# Side-chain chemistry at a minibinder interface with a BAR domain-containing protein

A surface that places hydrophobic side chains beside charged ones poses a double problem: a binder must shield the former from water while leaving the latter solvated or suitably paired. The site examined here, on a BAR domain-containing protein from Neoptera, was of this kind, with a largely nonpolar loop next to helices of mixed character. All structures and binding outcomes described below were computed predictions, not measurements.

Target sequence: MGKHDMKRGISQRSSDAGESPKHYASTNLVGKFTQSVRRIVQDVKDEGSPSGMSREELLETNERLRAVRIRLEESYDTAKKALVNLMNKYGDSKSQRNIFNRYPMLKLMIKDVIRLETQYWTLVEIPKQEKLETVPAFVLRACSIMEKSQKSGDGVKTSAKLAEEAVERRERMERLETMTTAQIEQENTQMINDLYRLLKKYTGLRNLIRELKSEYGNSKIYPIFPRYTMLKDMIKDIMHDPDYMEVCHEVDN

Starting minibinder, 87 residues: EETPEERREDRREAREIYRAFERRVRRSDVPEGVKRRILRKLRAALRAAERPSSRRRRYAALREADLALRELGSPALERELRGLFGE

Folding the sequences together gives this model.
């Protein structure tokens, strides 16, 4: 049950491959240099290491990791809030004086959580880590999948919000301009490790919600007496699951 | 895993359900032998569901109790009892 165990370690990524500006080079010489640089970058990416990345590639990676992190944090917060609300409503149901009203309350609160699994834009999909996949390779692959699934479900932003985001981006880019290529690579490595931890936590909560949907569907073939108890058991299973208990630790502290 | 406190709460809830069913069954026109038989089955099933046992056994016991309501010989009472859950 070591869901927060990152035994794969941190893979050092560095890149010497750069695309150097060339002036006055012949078309043939420029082409050969560009091809050589492209090949070096491709070889590093095929191995899952950032080694050999140009400064521009590292900056692009930095922006990708940041954008994905923000989207993933939003999905994690949504899943977390839904499960915490489920537990709060379960507690509230015990205060219902008419004991028979508890069953429709349990149904409603479970269906509210399940709605997140059926709504196309609410929770991001992430892949499973493959058996021998390194942490950086997995994180970058997950980023690519999340980027491809990006849709228009993020809502409309105000002009003030867009201006705020532009200022924050400018300030971020100015900070990055003061950093060496090695410093940017180190920051990207840290962001990858942070994203990995977030991916694991989110996957845990997403699996709980997916399992809840499956168990709720299965309960419908039972008559009311066992079904009522099954709904309570579904909620209690989440309440005692280590992935949810980790959320409780975060909230209470 | 259920905590001891959660088990105590479930036992209280089960007793409340049984008492509500018992009151309605006893007021009905169903023959006394039928009343006694069904209430015994309901009580046994609720007790079985509260014991430390597999969930499969627990759900099976509750299913048997639910199906036993058909033995009341009163479809109106059966609907009333099941309707308490708001289904």
């Amino acid at each position: 049950m070591g869901k927060h165990d990152m035994k794969r370690g941190i893979s050092q990524r560095s890149s010497d491959a750069g695309e150097s500006p060339k002036h006055y080079a012949s078309t043939n010489l420029v082409g050969k240099f560009t091809q050589s640089v492209r090949r070096i970058v491709q070889d590093v990416k095929d191995e899952g290491s950032p080694s050999g990345m140009s400064r521009e590639e590292l900056l692009e990676t930095n922006e990708r990791l940041r954008a994905v992190r923000i989207r993933l944090e939003e999905s994690y917060d949504t899943a977390k809030k839904a499960l915490v609300n489920l537990m709060n409503k379960y507690g509230d149901s015990k205060s219902q004086r008419n004991i028979f009203n508890r069953y429709p309350m349990l149904k409603l609160m479970i269906k509210d959580v399940i709605r997140l699994e059926t709504q196309y834009w609410t929770l991001v999909e992430i892949p499973k880590q493959e058996k021998l996949e390194t942490v950086p390779a997995f994180v970058l692959r997950a980023c690519s999948i999340m980027e491809k699934s990006q849709k228009s479900g993020d809502g409309v932003k105000t002009s003030a919000k867009l201006a705020e985001e532009a200022v924050e981006r400018r300030e971020r880019m100015e900070r990055l301009e003061t950093m060496t290529t090695a410093q940017i690579e180190q920051e990207n490595t840290q962001m990858i490790n942070d994203l990995y931890r977030l991916l694991k936590k989110y996957t845990g909560l997403r699996n709980l919600i997916r399992e809840l949907k499956s168990e709720y569907g299965n309960s419908k073939i039972y008559p009311i007496f066992p079904r009522y108890t099954m709904l309570k058991d579904m909620i209690k299973d989440i309440m005692h699951d280590p992935d949810y208990m980790e959320v409780c630790h975060e909230v209470d502290n | 895993e259920e905590t001891p406190e959660e088990r105590r709460e479930d036992r209280r809830e089960a007793r409340e359900i049984y008492r509500a069913f018992e009151r309605r069954v006893r007021r009905s026109d169903v023959p006394e032998g039928v009343k006694r038989r069904i209430l015994r089955k309901l009580r046994a099933a609720l007790r079985a569901a509260e014991r430390p046992s597999s969930r499969r056994r627990r759900y099976a016991a509750l299913r048997e109790a639910d199906l036993a309501l058909r033995e009341l010989g009163s479809p109106a009472l059966e609907r009333e009892l099941r309707g308490l859950f708001g289904e």

Binder helix 1 initially met the target's Ile99 and Phe100 and the basic residues Lys94, Arg102, Lys232 and Lys236. Helix 3 faced the target loop running from Tyr222 to Phe225 and the helix that followed it, while helix 4 reached both Phe100 and the loop. Each candidate carried mutations in the binder and was compared with the baseline, the best design up to that point.

## The target loop and the neighbouring hydrophobic patch

In terms of predicted binding, R63P was a step backward from the baseline. Arg63, in binder helix 3, had rested against the target's Pro223, but the mutant could not be placed reliably on the target, leaving its contacts unknown. Proline lacks a backbone amide hydrogen and may have distorted the helix.

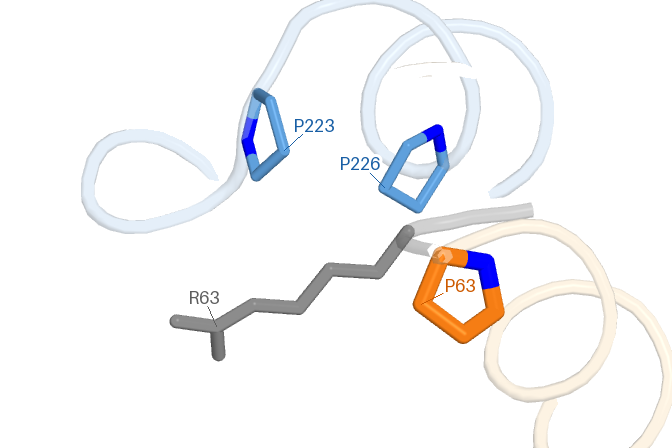
R63P laid onto the earlier design's pose, with the old side chain in gray, the new one in orange and target residues Pro223 and Pro226 in blue. Here and below, any dashes link polar atoms that lie close in one sampled model; only those that persist from model to model count as bonds in the text.

In the I17V+F21V candidate, the binder's modelled hold on the target was weaker. From helix 1, Ile17 had touched the target's Ile99 and Phe100, and Phe21 had bridged its Phe100 and Phe225. No trustworthy arrangement emerged for the mutant. The valines were perhaps too short to cover this patch, although their separate effects could not be distinguished.

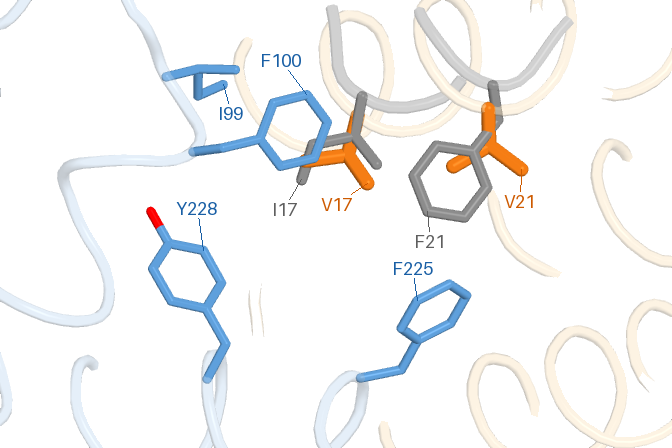
I17V+F21V superimposed on the earlier pose, with target residues Ile99, Phe100, Phe225 and Tyr228.

When R63I was introduced, the prediction was for much tighter binding. Whereas arginine had met only Pro223 on the target, isoleucine lay against Tyr222, Pro223 and Pro226, although binder Leu62 lost contact with target Thr229. A compact hydrocarbon probably suited these rings better than a long, charged side chain. This candidate became the baseline.

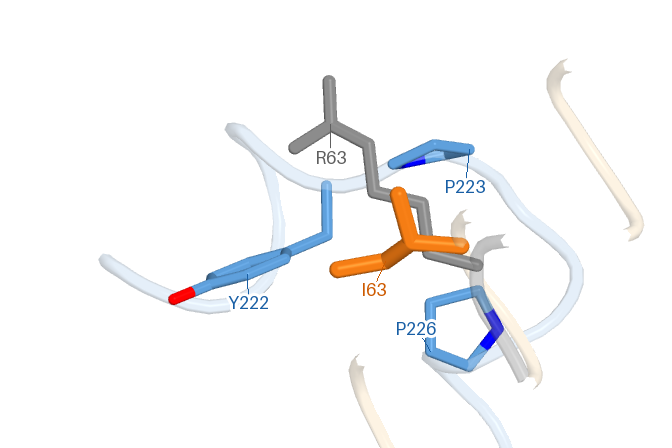
R63I beside target residues Tyr222, Pro223 and Pro226.

Once L69V was in place, the binder was predicted to bind more tightly. Both side chains at this helix 3 position touched the target's Phe225. Elsewhere, binder Tyr59 and Leu81 gained contacts with target Thr229 and Phe225, respectively, while binder Glu87 lost a hydrogen bond to target Tyr103. The smaller residue may have let the helices settle more closely around the loop. L69V was carried forward with R63I.

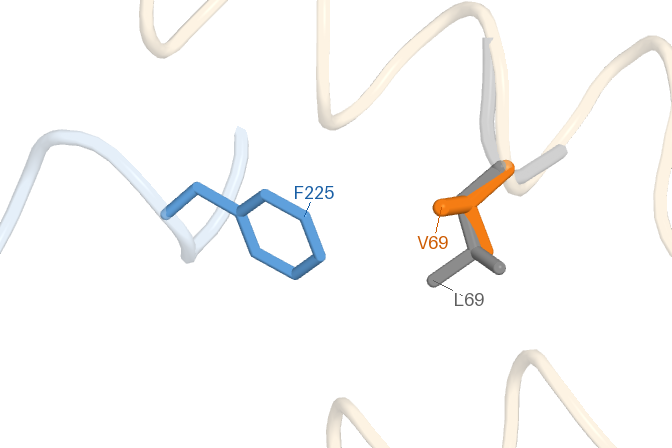
L69V next to the target's Phe225.

## The charged face of the site

Under E13G+R55M, the computed affinity fell sharply. Glu13, in binder helix 1, had formed salt bridges with the target's Arg102 and Lys232, hydrogen-bonded to its Tyr228, and packed against Ile99 and Tyr228; glycine merely grazed Ile99. In helix 3, Met55 still touched target Asp233 but lacked the arginine's salt bridges to Asp233 and Asp237. A new contact between binder Glu6 and target Lys236 evidently did not compensate. Lost charge pairing and glycine's poor helix propensity were both plausible causes, but neither mutation was tested alone.

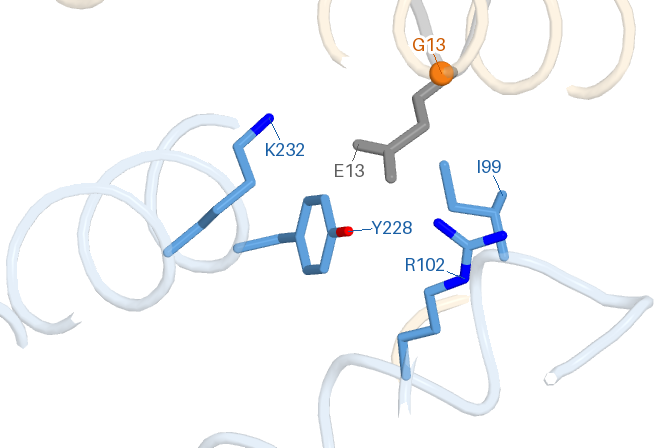
E13G among target residues Ile99, Arg102, Tyr228 and Lys232.

## The surroundings of the target's Phe225

With F85Y, the predicted interaction was essentially unaffected, and the baseline was retained. At this helix 4 position, tyrosine met the same target residues as phenylalanine: Phe100, Tyr103, Ile224 and Phe225. The shared ring apparently supplied the packing, with little contribution from the hydroxyl.

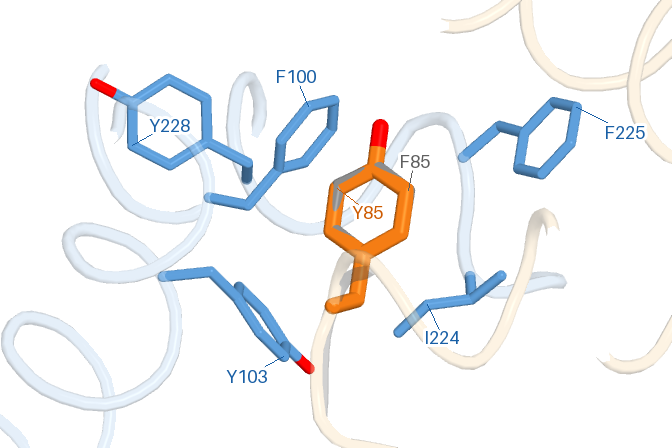
F85Y with target residues Phe100, Tyr103, Ile224, Phe225 and Tyr228.

For modelled binding, L81F represented a loss relative to the baseline. Leucine and phenylalanine both reached from helix 4 to the target's Phe225, so the contacts did not explain the result. A rigid ring may simply have been harder to accommodate.

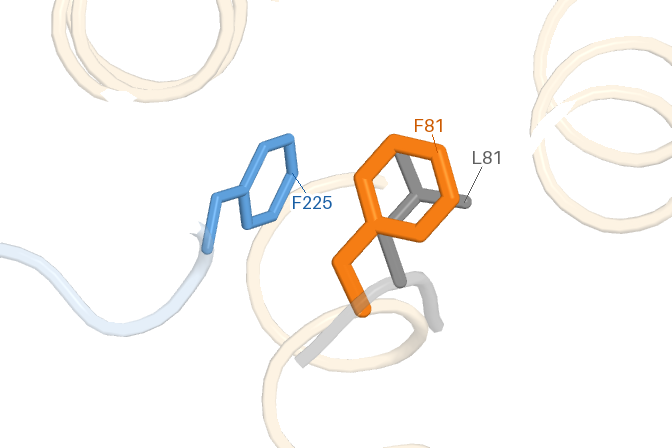
L81F beside the target's Phe225.

In the D66F candidate, the binder's expected hold was about the same, and the mutation was not kept. Asp66, in helix 3, had packed against target Pro223 and Phe225 and hydrogen-bonded to the backbone of Ile224 and Phe225. Phenylalanine touched all three residues without those bonds, and binder Arg82 lost contact with Ile224. Added nonpolar burial may have offset these losses.

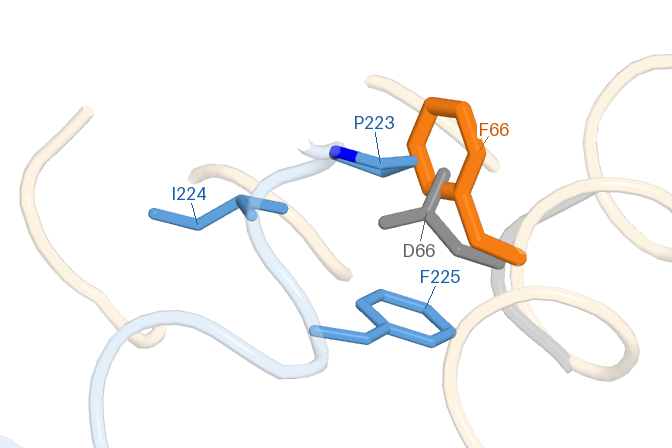
D66F at target loop residues Pro223, Ile224 and Phe225.

Introducing A65F gave looser predicted binding. Like alanine, the new helix 3 residue contacted the target's Phe225, but binder Leu62 lost its contact with that ring, as did binder Tyr59 with target Thr229. The added bulk probably disturbed the neighbouring packing.

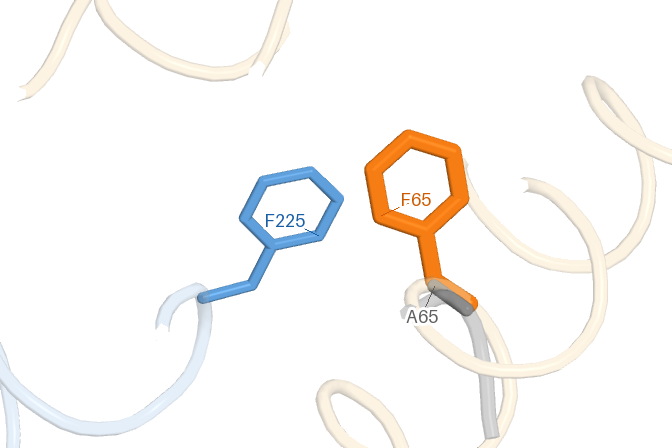
A65F with the target's Phe225.

## The amino terminus and helix 1

Once E1M+E13D was applied, the binder was modelled to bind much as before, so the baseline stood. The terminal Glu1 had leaned on the target's His240, whereas Met1 formed a backbone hydrogen bond to it. Asp13 preserved the salt bridges to target Arg102 and Lys232, the hydrogen bond to Tyr228 and the contact with Ile99, giving up only packing against Tyr228. A shorter acid thus seemed adequate, unless the two mutations had offsetting effects.

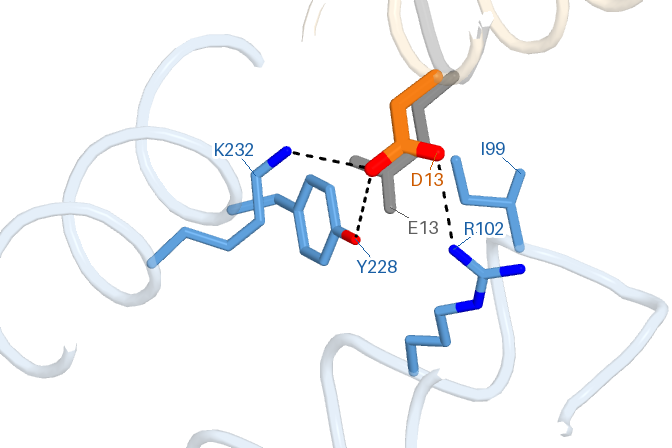
E13D among target residues Ile99, Arg102, Tyr228 and Lys232.

## Helix 3 opposite the target's Pro226

Under L62S, the predicted affinity moved downward. Binder Leu62 had covered the target's Phe225 and Pro226, but serine reached only Pro226, and binder Tyr59 parted from target Thr229. A small polar residue presumably left this surface poorly covered.

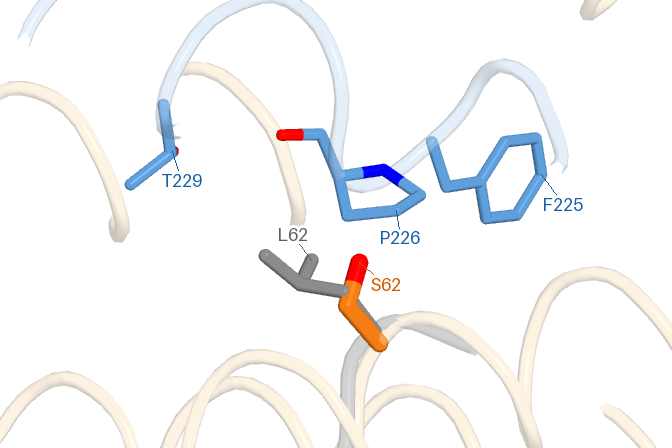
L62S near target residues Phe225, Pro226 and Thr229.

With L62M, the computed interaction was neither favoured nor disfavoured, and leucine was kept. Methionine retained target Pro226 and exchanged Phe225 for Thr229. Binder Leu42 gained contact with Phe225 as binder Phe85 lost it, and the Tyr59 contact with Thr229 again disappeared. Because serine and methionine both relinquished Phe225, their different outcomes more likely reflected nonpolar bulk than that particular contact.

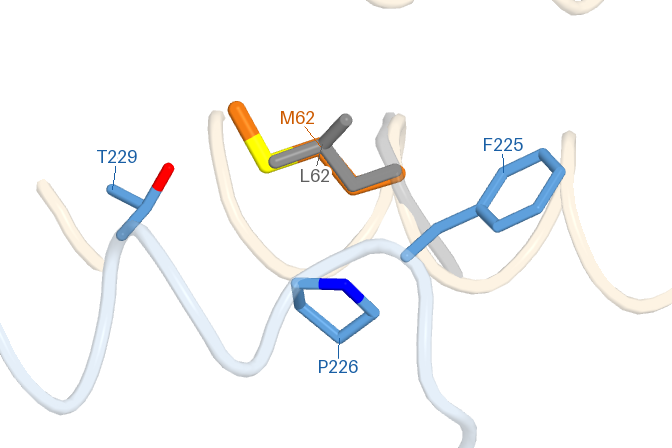
L62M near target residues Phe225, Pro226 and Thr229.

## The periphery and helix 4

In terms of predicted binding, R47S was neither a gain nor a loss, and it was not carried forward. Neither arginine nor serine at this helix 2 position made a persistent contact with the target, which probably accounted for the indifference.

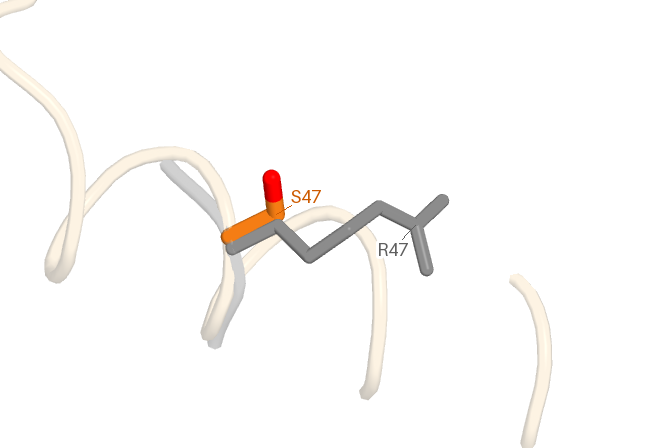
R47S, with no target residue near enough to be drawn.

In the E1M+E78Y candidate, the binder's modelled hold was stronger. Met1 again replaced packing against the target's His240 with a backbone hydrogen bond. In helix 4, Glu78 had lacked a stable target partner, whereas tyrosine brushed Pro223, Ile224 and Phe225; binder Phe85 meanwhile lost contact with Phe225. Tyrosine may have helped shelter the edge of the loop, but such light contacts were an incomplete explanation, and the gain could be assigned only to the pair. Both mutations entered the baseline.

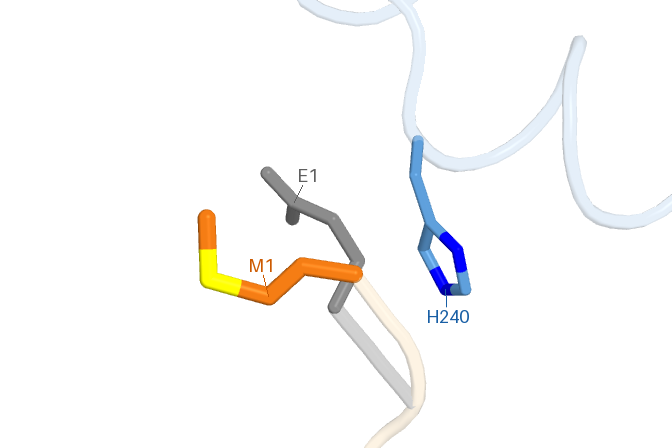
E1M beside the target's His240.

When L84M was introduced, predicted binding held steady, and the baseline was unchanged. Methionine preserved leucine's contact from helix 4 to the target's Phe100, and binder Leu42 gained one with target Phe225. The two similarly sized hydrophobic residues appeared interchangeable here.

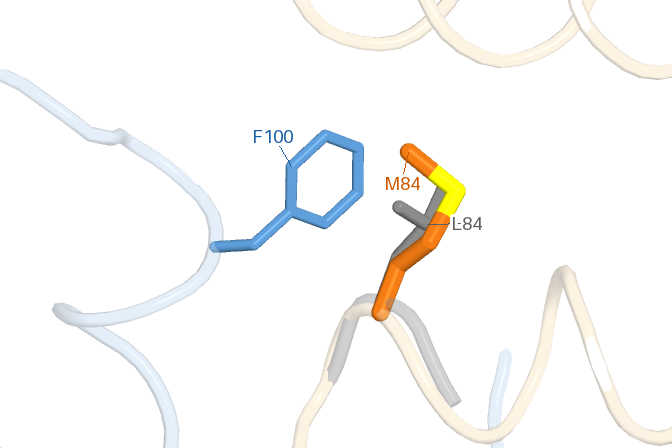
L84M next to the target's Phe100.

Once M1S was made, the binder was expected to bind about as before, and methionine was retained. Serine only skimmed the target's His240, without the earlier backbone hydrogen bond. Neither that bond nor methionine therefore seemed essential. This pointed indirectly to binder Tyr78 as the source of the earlier gain, although removing Glu1 might also have contributed.

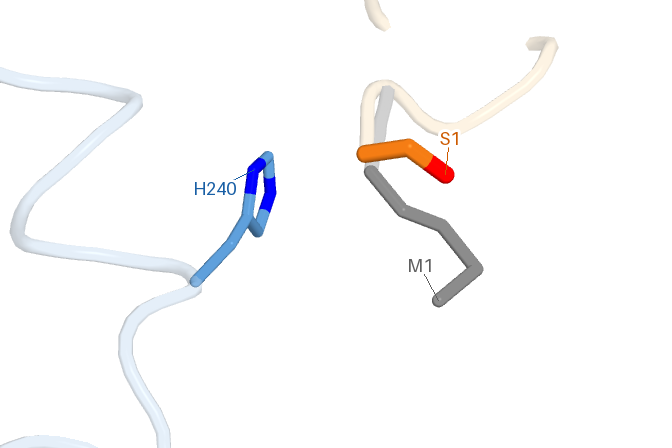
M1S beside the target's His240.

## The interface as a whole

The best design combined E1M+R63I+L69V+E78Y. Its predicted binding was far better than that of the starting design, and its interface was modelled with confidence.

Final sequence: METPEERREDRREAREIYRAFERRVRRSDVPEGVKRRILRKLRAALRAAERPSSRRRRYAALIEADLAVRELGSPALYRELRGLFGE

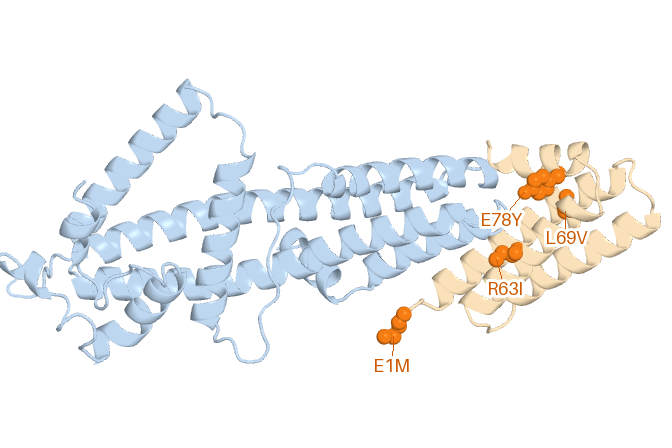
The final complex, with the target in pale blue, the binder in pale orange and side chains differing from the start as orange spheres.

The predictions favoured a closely fitted hydrophobic surface around the target's loop and Phe100. On the binder, this meant isoleucine at position 63, valine at 69, a small residue at 65, leucine at 81, leucine or methionine at 62 and 84, and an aromatic ring at 85. Ile17 and Phe21 were best retained as a pair, and Tyr78 was favoured alongside replacement of Glu1. Position 66 accepted either an aspartate bonded to the loop backbone or a phenylalanine packed against the loop.

Beside this patch, the predictions favoured complementary charges, assessed jointly: an acid at binder position 13 for the target's Arg102 and Lys232, and arginine at 55 for its Asp233 and Asp237. Binder positions 1 and 47 appeared permissive. The changes to avoid were proline at 63, phenylalanine at 65 or 81, serine at 62, paired valines at 17 and 21, and simultaneous removal of the charges at 13 and 55.